Scientist: The target is a KTSC domain-containing protein, or possibly one domain of it, and the binder is an antibody Fv.

Target sequence: MNLKPVSSSRMNAVGWENNTMFIKFKDGSVYAYMNVSESHYIDFINSPSLGSALARFDKIHPYHRV

Starting heavy and light chains: VH: EVQLVESGGGLVQPGGSLRLSCAASGFTSSIYGMHWVRQAPGKGLEWVASIITNFDLISYADSVKGRFTISADTSKNTAYLQMNSLRAEDTAVYYCARSNFFDSGGNIYAYAMNYWGQGTLVTVSS VL: DIQMTQSPSSLSASVGDRVTITCRASQSVDNNLAWYQQKPGKAPKLLIYSDSNLYSGVPSRFSGSRSGTDFTLTISSLQPEDFATYYCQQRDGDRNIYTFGQGTKVEIK

Co-folded model of the target and the binder:
């Protein structure tokens, strides 16, 4: 799996594998969001605001820095 | 059957260069980390460098920063360590190691180095 | 930087003994700690990951635990094949830096 570029003020790229969503931020850090179904990932990447979607994901999904 | 094989070690003078290779075979994981860990004669393990190619995340021990470069060629399943400006204290067996990102249940494996090669000896001596 | 202090540096024990090896981190590493076994002339082998999870194929006499910044590897009943040097290893996730303890040599008898 490779990260795909996105348009966002904070995020450079996102990816998904094995119920895990990955985000690479513009500062170079990478975070793994746990327990993210493929359908939730698809909803995330199709969101009109990735920042707003991420704020919601932060409340629902455990995450840690890669 | 999974395997990691290091090559490229040898005798080199101070200030010289060597390039180590770590060929991986039998692995099916799409996300993984590759590591170089060294062990001087009679000493403990010392982490040198790591790369997670999927994320372009690269890190180095302070003792090698600016002198060593880790890289990977995913099409060849090979990781490299370019070692420049070698010093006597770089003399060690160099192991490559691999971290699979997910365990068999699909959970994050916690970055532990689950696979190791046999090591390749680098001797820096006049 | 996070320092890992491993103790003891060596120990002697008999087959059947319970052996305990400790690593202390100078600051929190959460559960980012692994244990490795290394026999002379061989590469290290992973025993424990995430401070307490037994790696596949490792005998159940090995276990890991954490109390704060103190991490413990326990061998409940030492076997002859357990003669080796043991290393802890932490990962600082914020800096993506790895540090090994200095090792504990376990000698039988």
């Amino acid at each position: 799996m490779n990260l795909k570029p996105v348009s966002s003020s904070r995020m450079n790229a996102v990816g998904w594998e094995n119920n895990t969503m990955f985000i690479k931020f513009k500062d170079g850090s990478v975070y793994a969001y746990m327990n993210v179904s493929e359908s939730h990932y698809i909803d995330f990447i199709n969101s009109p605001s990735l920042g707003s979607a991420l704020a919601r994901f932060d409340k629902i999904h455990p995450y840690h820095r890669v | 059957e999974v395997q990691l094989v290091e090559s490229g070690g040898g005798l080199v003078q101070p200030g010289g260069s060597l390039r180590l290779s770590c060929a991986a075979s039998g692995f099916t994981s799409s996300i993984y980390g590759m590591h170089w860990v060294r062990q001087a004669p009679g000493k403990g393990l010392e982490w040198v460098a790591s790369i997670i190619t999927n994320f372009d995340l690269i890190s180095y021990a302070d003792s090698v920063k600016g002198r060593f470069t880790i890289s990977a060629d995913t099409s060849k399943n090979t990781a490299y360590l370019q070692m420049n400006s070698l010093r006597a204290e770089d003399t060690a067996v160099y192991y490559c190691a691999r971290s699979n990102f997910f365990d068999s249940g699909g959970n994050i494996y916690a970055y532990a180095m689950n696979y190791w090669g046999q090591g390749t000896l680098v001797t820096v001596s006049s | 930087d996070i320092q890992m202090t491993q103790s003891p540096s060596s120990l002697s024990a008999s087959v059947g003994d319970r052996v305990t090896i400790t690593c202390r981190a100078s600051q929190s590493v959460d559960n980012n700690l692994a244990w490795y076994q290394q026999k002379p002339g061989k590469a290290p082998k992973l025993l424990i990951y995430s401070d307490s999870n037994l790696y596949s194929g490792v005998p159940s006499r090995f276990s890991g635990s954490r109390s704060g910044t103190d991490f413990t590897l326990t061998i409940s009943s030492l076997q002859p094949e357990d003669f080796a040097t043991y290393y802890c290893q932490q990962r600082d996730g914020d800096r993506n830096i790895y540090t090994f303890g200095q090792g504990t040599k376990v000698e039988i008898k």

Where is the site?

Colleague: It spans target strand residues including E17, F22, K24, V30, M34, H64 and R65, and loop residues M1, L3, N18 and V66. Numbering runs sequentially along each chain, without an antibody scheme. All structures here are modelled, and every effect on binding is predicted from them rather than measured.

Scientist: What does heavy Y111S, in CDR-H3, do?

Colleague: It is predicted to be harmful. The tyrosine hydrogen-bonds to target H64 and rests against H64 and V66. Serine keeps no steady contact, probably because it is too short.

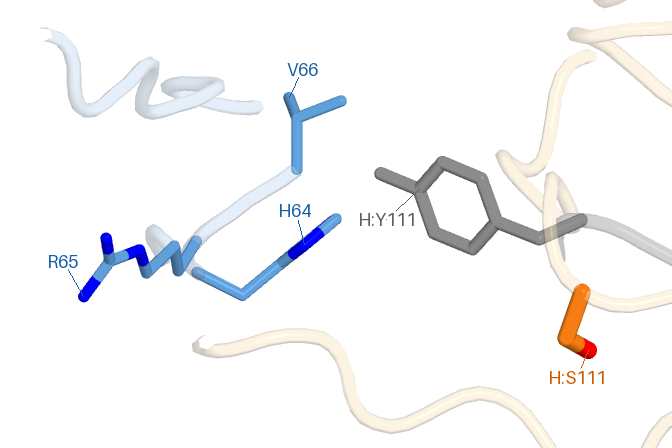
Heavy Y111S near target H64, R65 and V66, with the old side chain gray, the new one orange and the target blue. Dashes in these pictures mark polar contacts in a single prediction; only those that persist from model to model count as bonds in the text.

Scientist: And heavy N54S in CDR-H2 with light G93T in CDR-L3?

Colleague: The pair comes out ahead in the prediction and becomes the parent sequence. Serine keeps the asparagine's hydrogen bond to the target M1 backbone and also nestles against M1. Threonine leans on target R65, which glycine only grazes. Either could explain the gain, which comes despite heavy Y111 losing target H64 and heavy F102 losing target E17.

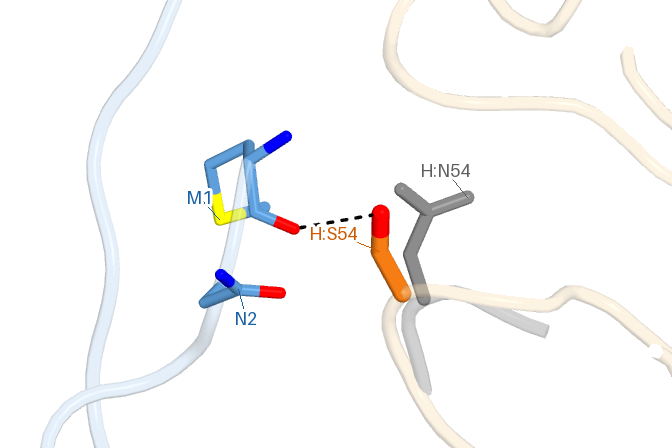
Heavy N54S beside target M1 and N2.

Scientist: What about heavy L57N, in CDR-H2?

Colleague: It is predicted to bind far worse. Leucine sits against target V30, while asparagine merely brushes V30 and K24. Heavy Y111 and light R91 also lose their hold on target V66. A polar amide seems a poor partner for this hydrophobic patch.

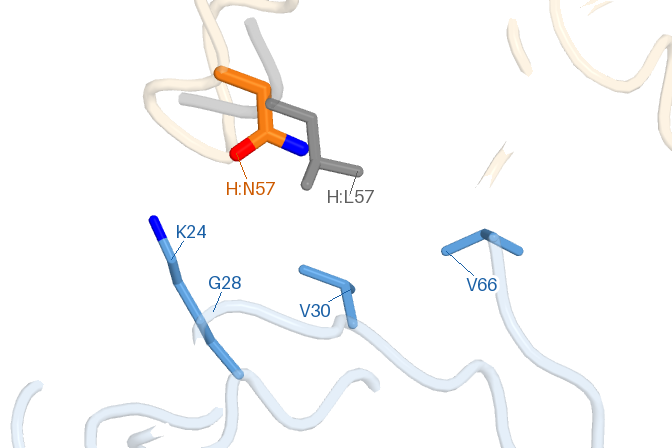
Heavy L57N with target K24, G28, V30 and V66.

Scientist: Suppose heavy S30I, in CDR-H1, comes with heavy S54Q.

Colleague: That is predicted to be very damaging. Heavy S30 hydrogen-bonds to target E17 and, backbone to backbone, to M1; isoleucine only presses against them. Glutamine at heavy 54 loses its predecessor's bond to M1. The lost bonds probably matter, but this round cannot apportion the cost.

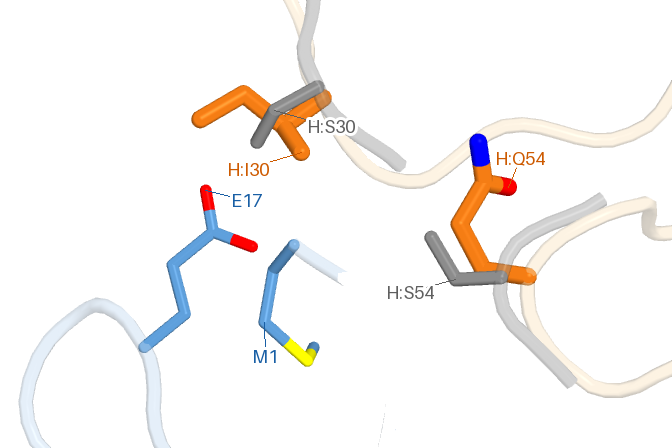
Heavy S30I and S54Q near target M1 and E17.

Scientist: How does heavy Y109G, in CDR-H3, fare?

Colleague: It is predicted to be tolerated, with no real change, so the parent sequence stays. Neither residue contacts the target steadily, suggesting the ring adds little. Nearby, heavy G106 gains a backbone hydrogen bond to target N18 and heavy I108 reaches target F22, without net benefit.

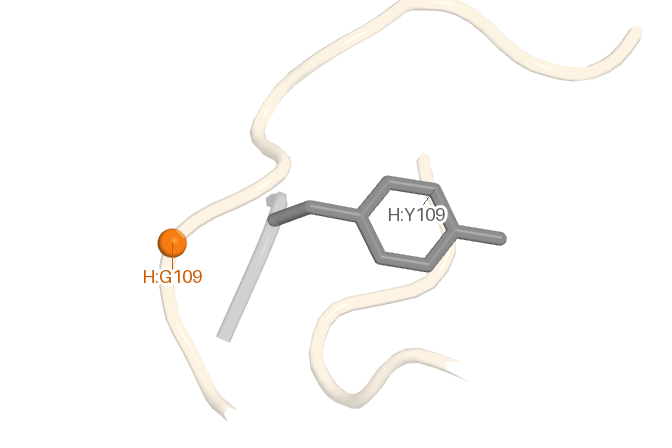
Heavy Y109G, with no target residue close enough to draw.

Scientist: What of heavy F55M in CDR-H2, plus heavy Y111W?

Colleague: Together they come out behind in the prediction. Heavy F55 lies against target M1, L3, F22, V30 and V66, and its backbone hydrogen-bonds to K24. Methionine keeps that bond but loses M1 and V66, perhaps covering the patch less well than a flat ring. Tryptophan also loses the tyrosine's contact with V66, and heavy S54 its bond to M1, so either edit may be responsible.

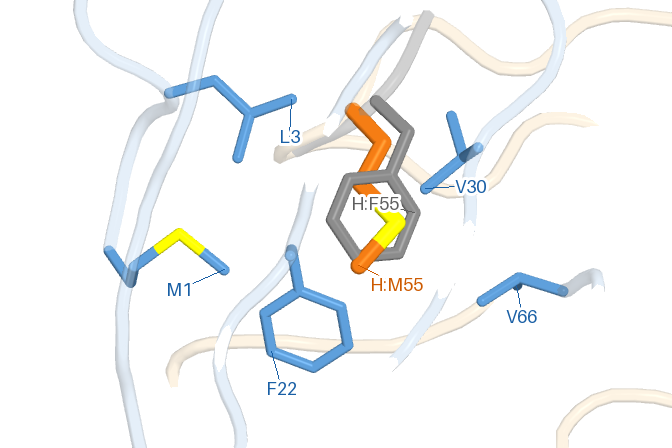
Heavy F55M among target M1, L3, F22, V30 and V66.

Scientist: Take heavy F101D in CDR-H3 with light R91K in CDR-L3.

Colleague: That design is predicted to bind much worse. The phenylalanine packs against target F22 and V66, whereas aspartate, charged and ill-suited to such neighbors, makes no steady contact. Lysine keeps the arginine's charge but loses its hydrogen bond to the V66 backbone. Both losses plausibly count, and a new bond from heavy N107 to target H64 does not make up for them.

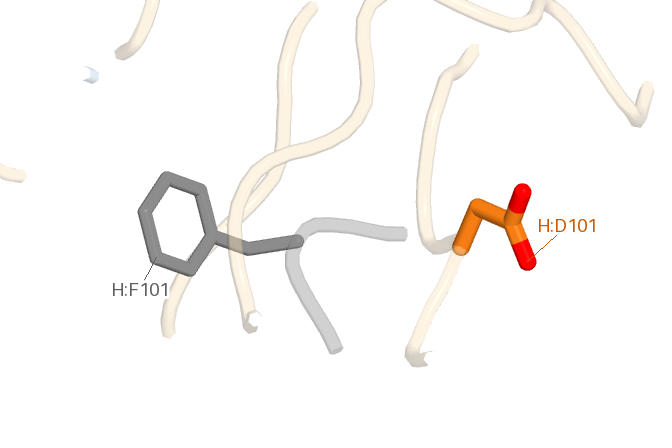
Heavy F101D, with the old binder laid onto the new pose and no target residue close enough to draw.

Scientist: And heavy S54L alone?

Colleague: It is predicted to be damaging. Leucine packs against target M1 and L3 but has no hydroxyl, and the bond to the M1 backbone goes. Heavy S30 also loses its bond to target E17, and heavy I31 slips off E17 and F22. The bulk may displace the neighboring loop.

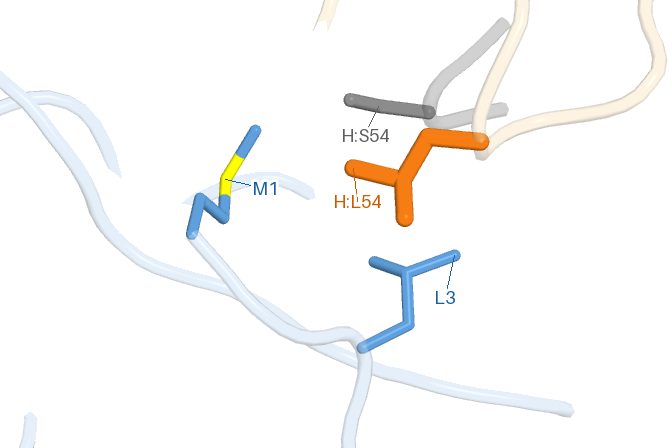
Heavy S54L beside target M1 and L3.

Scientist: What happens with heavy Y111M and light T93I?

Colleague: The combination is predicted to bind worse. Methionine loses the tyrosine's contact with target V66, while isoleucine rests on target R65 as threonine does. That points toward heavy 111, where serine and tryptophan also lose contact, though the light edit cannot be cleared.

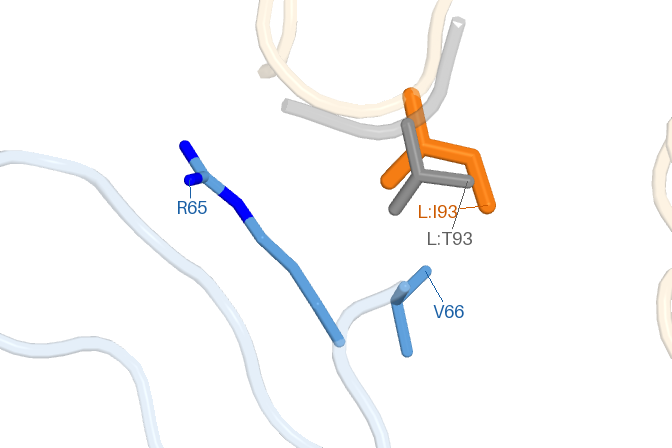
Light T93I near target R65 and V66.

Scientist: How about heavy I52V with heavy S54D, both in CDR-H2?

Colleague: They come out far behind in the prediction. The shorter valine gives up a faint touch on target V66. Aspartate loses serine's packing and hydrogen bond with target M1. Serine and asparagine can donate a hydrogen bond and aspartate ordinarily cannot, which may matter, although neither edit is isolated.

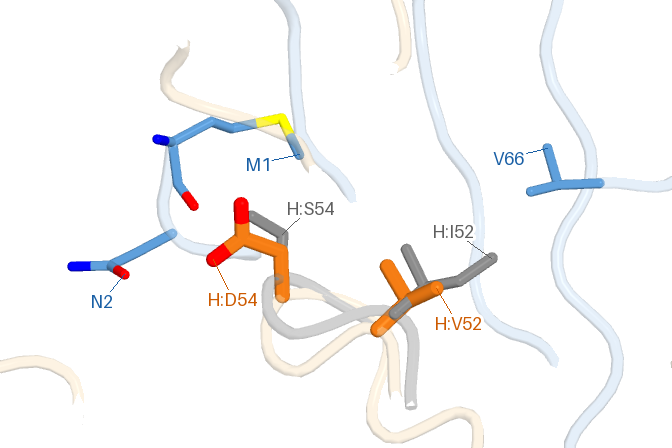
Heavy S54D and I52V with target M1, N2 and V66.

Scientist: And heavy L57I with light D94H, in CDR-L3?

Colleague: This pairing is predicted to be harmful. Isoleucine still meets target V30. Light D94, however, makes a salt bridge and a backbone hydrogen bond to target R65, and histidine just lies against it. Losing the charge pair is the likelier cause, but isoleucine's different branching could contribute.

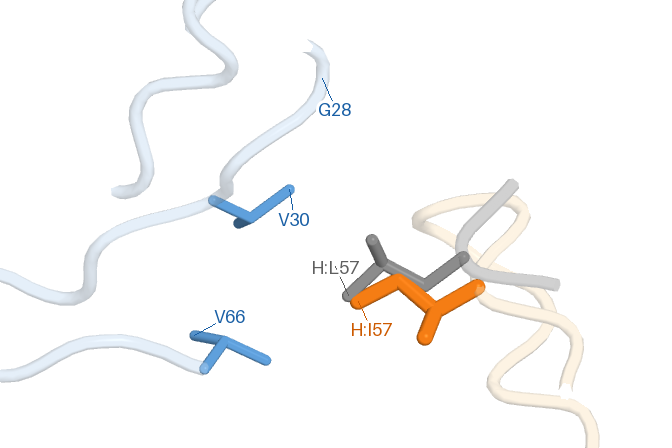
Heavy L57I near target G28, V30 and V66.

Scientist: What does heavy S30I do by itself?

Colleague: It is predicted to be severely damaging, even without S54Q. Isoleucine touches target M1 and bonds to E17 through its backbone, but the backbone pairing with M1 disappears, as does heavy S54's packing there. A small residue with a hydroxyl appears to fit between M1 and E17 much better.

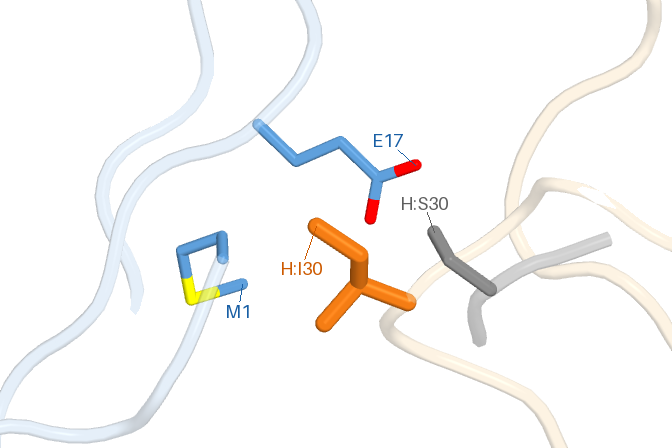
Heavy S30I beside target M1 and E17.

Scientist: What about light N32G in CDR-L1 with light T93R?

Colleague: These edits are predicted to be advantageous, and both enter the parent sequence. Threonine only leans on target R65; the longer arginine packs against H64 and R65 and hydrogen-bonds to H64 and the R65 backbone. Heavy S30 gains another bond to target M1. Light 32 has no steady contact either way, so arginine is the more visible explanation, though glycine may help indirectly.

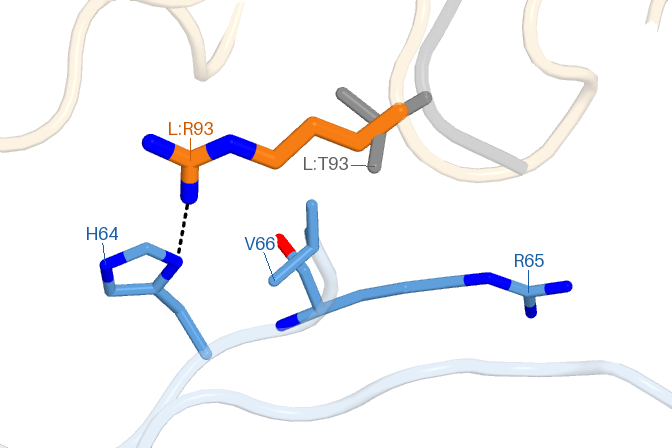
Light T93R with target H64, R65 and V66.

Scientist: And heavy T53P, in CDR-H2?

Colleague: It is predicted to be helpful and is carried forward. Neither residue steadily touches the target. Heavy F102 regains target E17, but heavy S54 loses its packing on M1 and light R93 its bond to the R65 backbone, so contacts do not explain the gain. Proline might stiffen the loop in a useful shape.

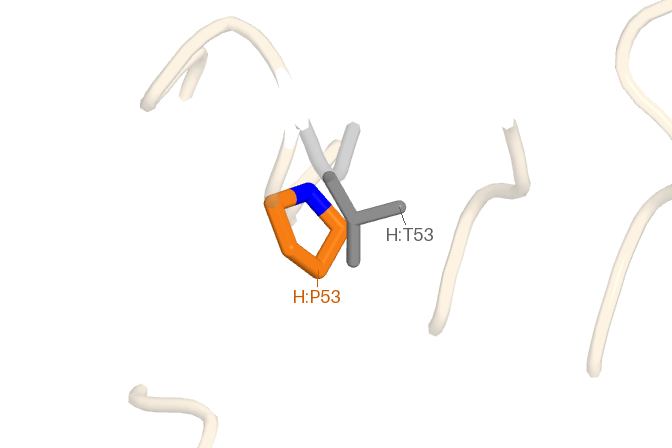
Heavy T53P, with no target residue near enough to draw.

Scientist: How does heavy F55Y do?

Colleague: It is predicted to bind far worse. Phenylalanine fills the patch around target L3, F22 and V30, but with tyrosine the model cannot place the binder reliably, so there are no new contacts to interpret. The added hydroxyl may have no room or partner there.

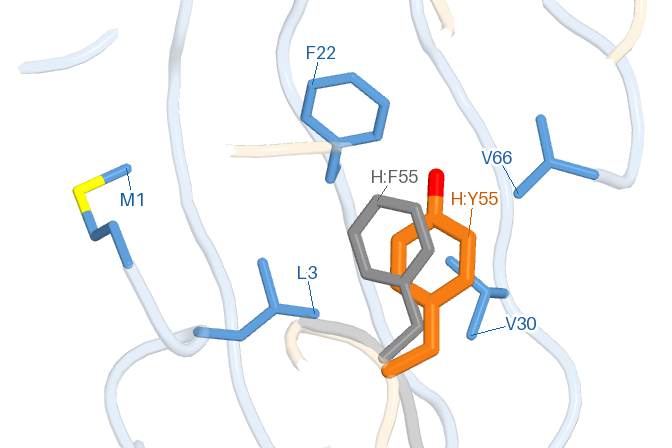
Heavy F55Y with target M1, L3, F22, V30 and V66.

Scientist: Which design is best overall?

Colleague: The one carrying heavy T53P and N54S with light N32G and G93R. It is predicted to bind far better than the start, and its modelled interface is confident.

Final sequences: VH: EVQLVESGGGLVQPGGSLRLSCAASGFTSSIYGMHWVRQAPGKGLEWVASIIPSFDLISYADSVKGRFTISADTSKNTAYLQMNSLRAEDTAVYYCARSNFFDSGGNIYAYAMNYWGQGTLVTVSS VL: DIQMTQSPSSLSASVGDRVTITCRASQSVDNGLAWYQQKPGKAPKLLIYSDSNLYSGVPSRFSGSRSGTDFTLTISSLQPEDFATYYCQQRDRDRNIYTFGQGTKVEIK

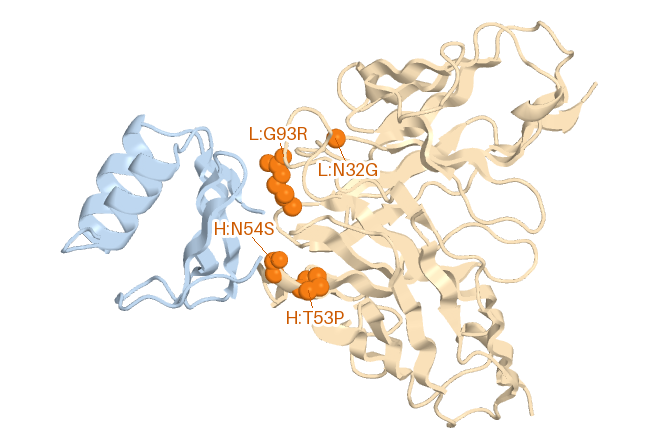
The whole final complex, with the target pale blue, the binder pale orange and side chains that differ from the start as orange spheres.

Scientist: So what does this target want from a binder?

Colleague: The predictions favor hydrophobic cover for target L3, F22, V30 and V66, centered on phenylalanine at heavy 55, with leucine at heavy 57 and probably phenylalanine at heavy 101. Heavy I31, F102 and I108 also lie on F22, though no edit tests them. Around target M1 and E17, they favor small hydrogen-bonding side chains, with serine at heavy 30 and 54. Proline is preferred at heavy 53, and tyrosine at heavy 111, even though its contact fades in the final model.

Along target H64 to V66, they favor arginine at light 91 and 93 and aspartate at light 94, on evidence from paired edits only. They disfavor bulky hydrophobic residues at heavy 30 and 54, and added polarity on the hydrophobic patch, even one hydroxyl at heavy 55.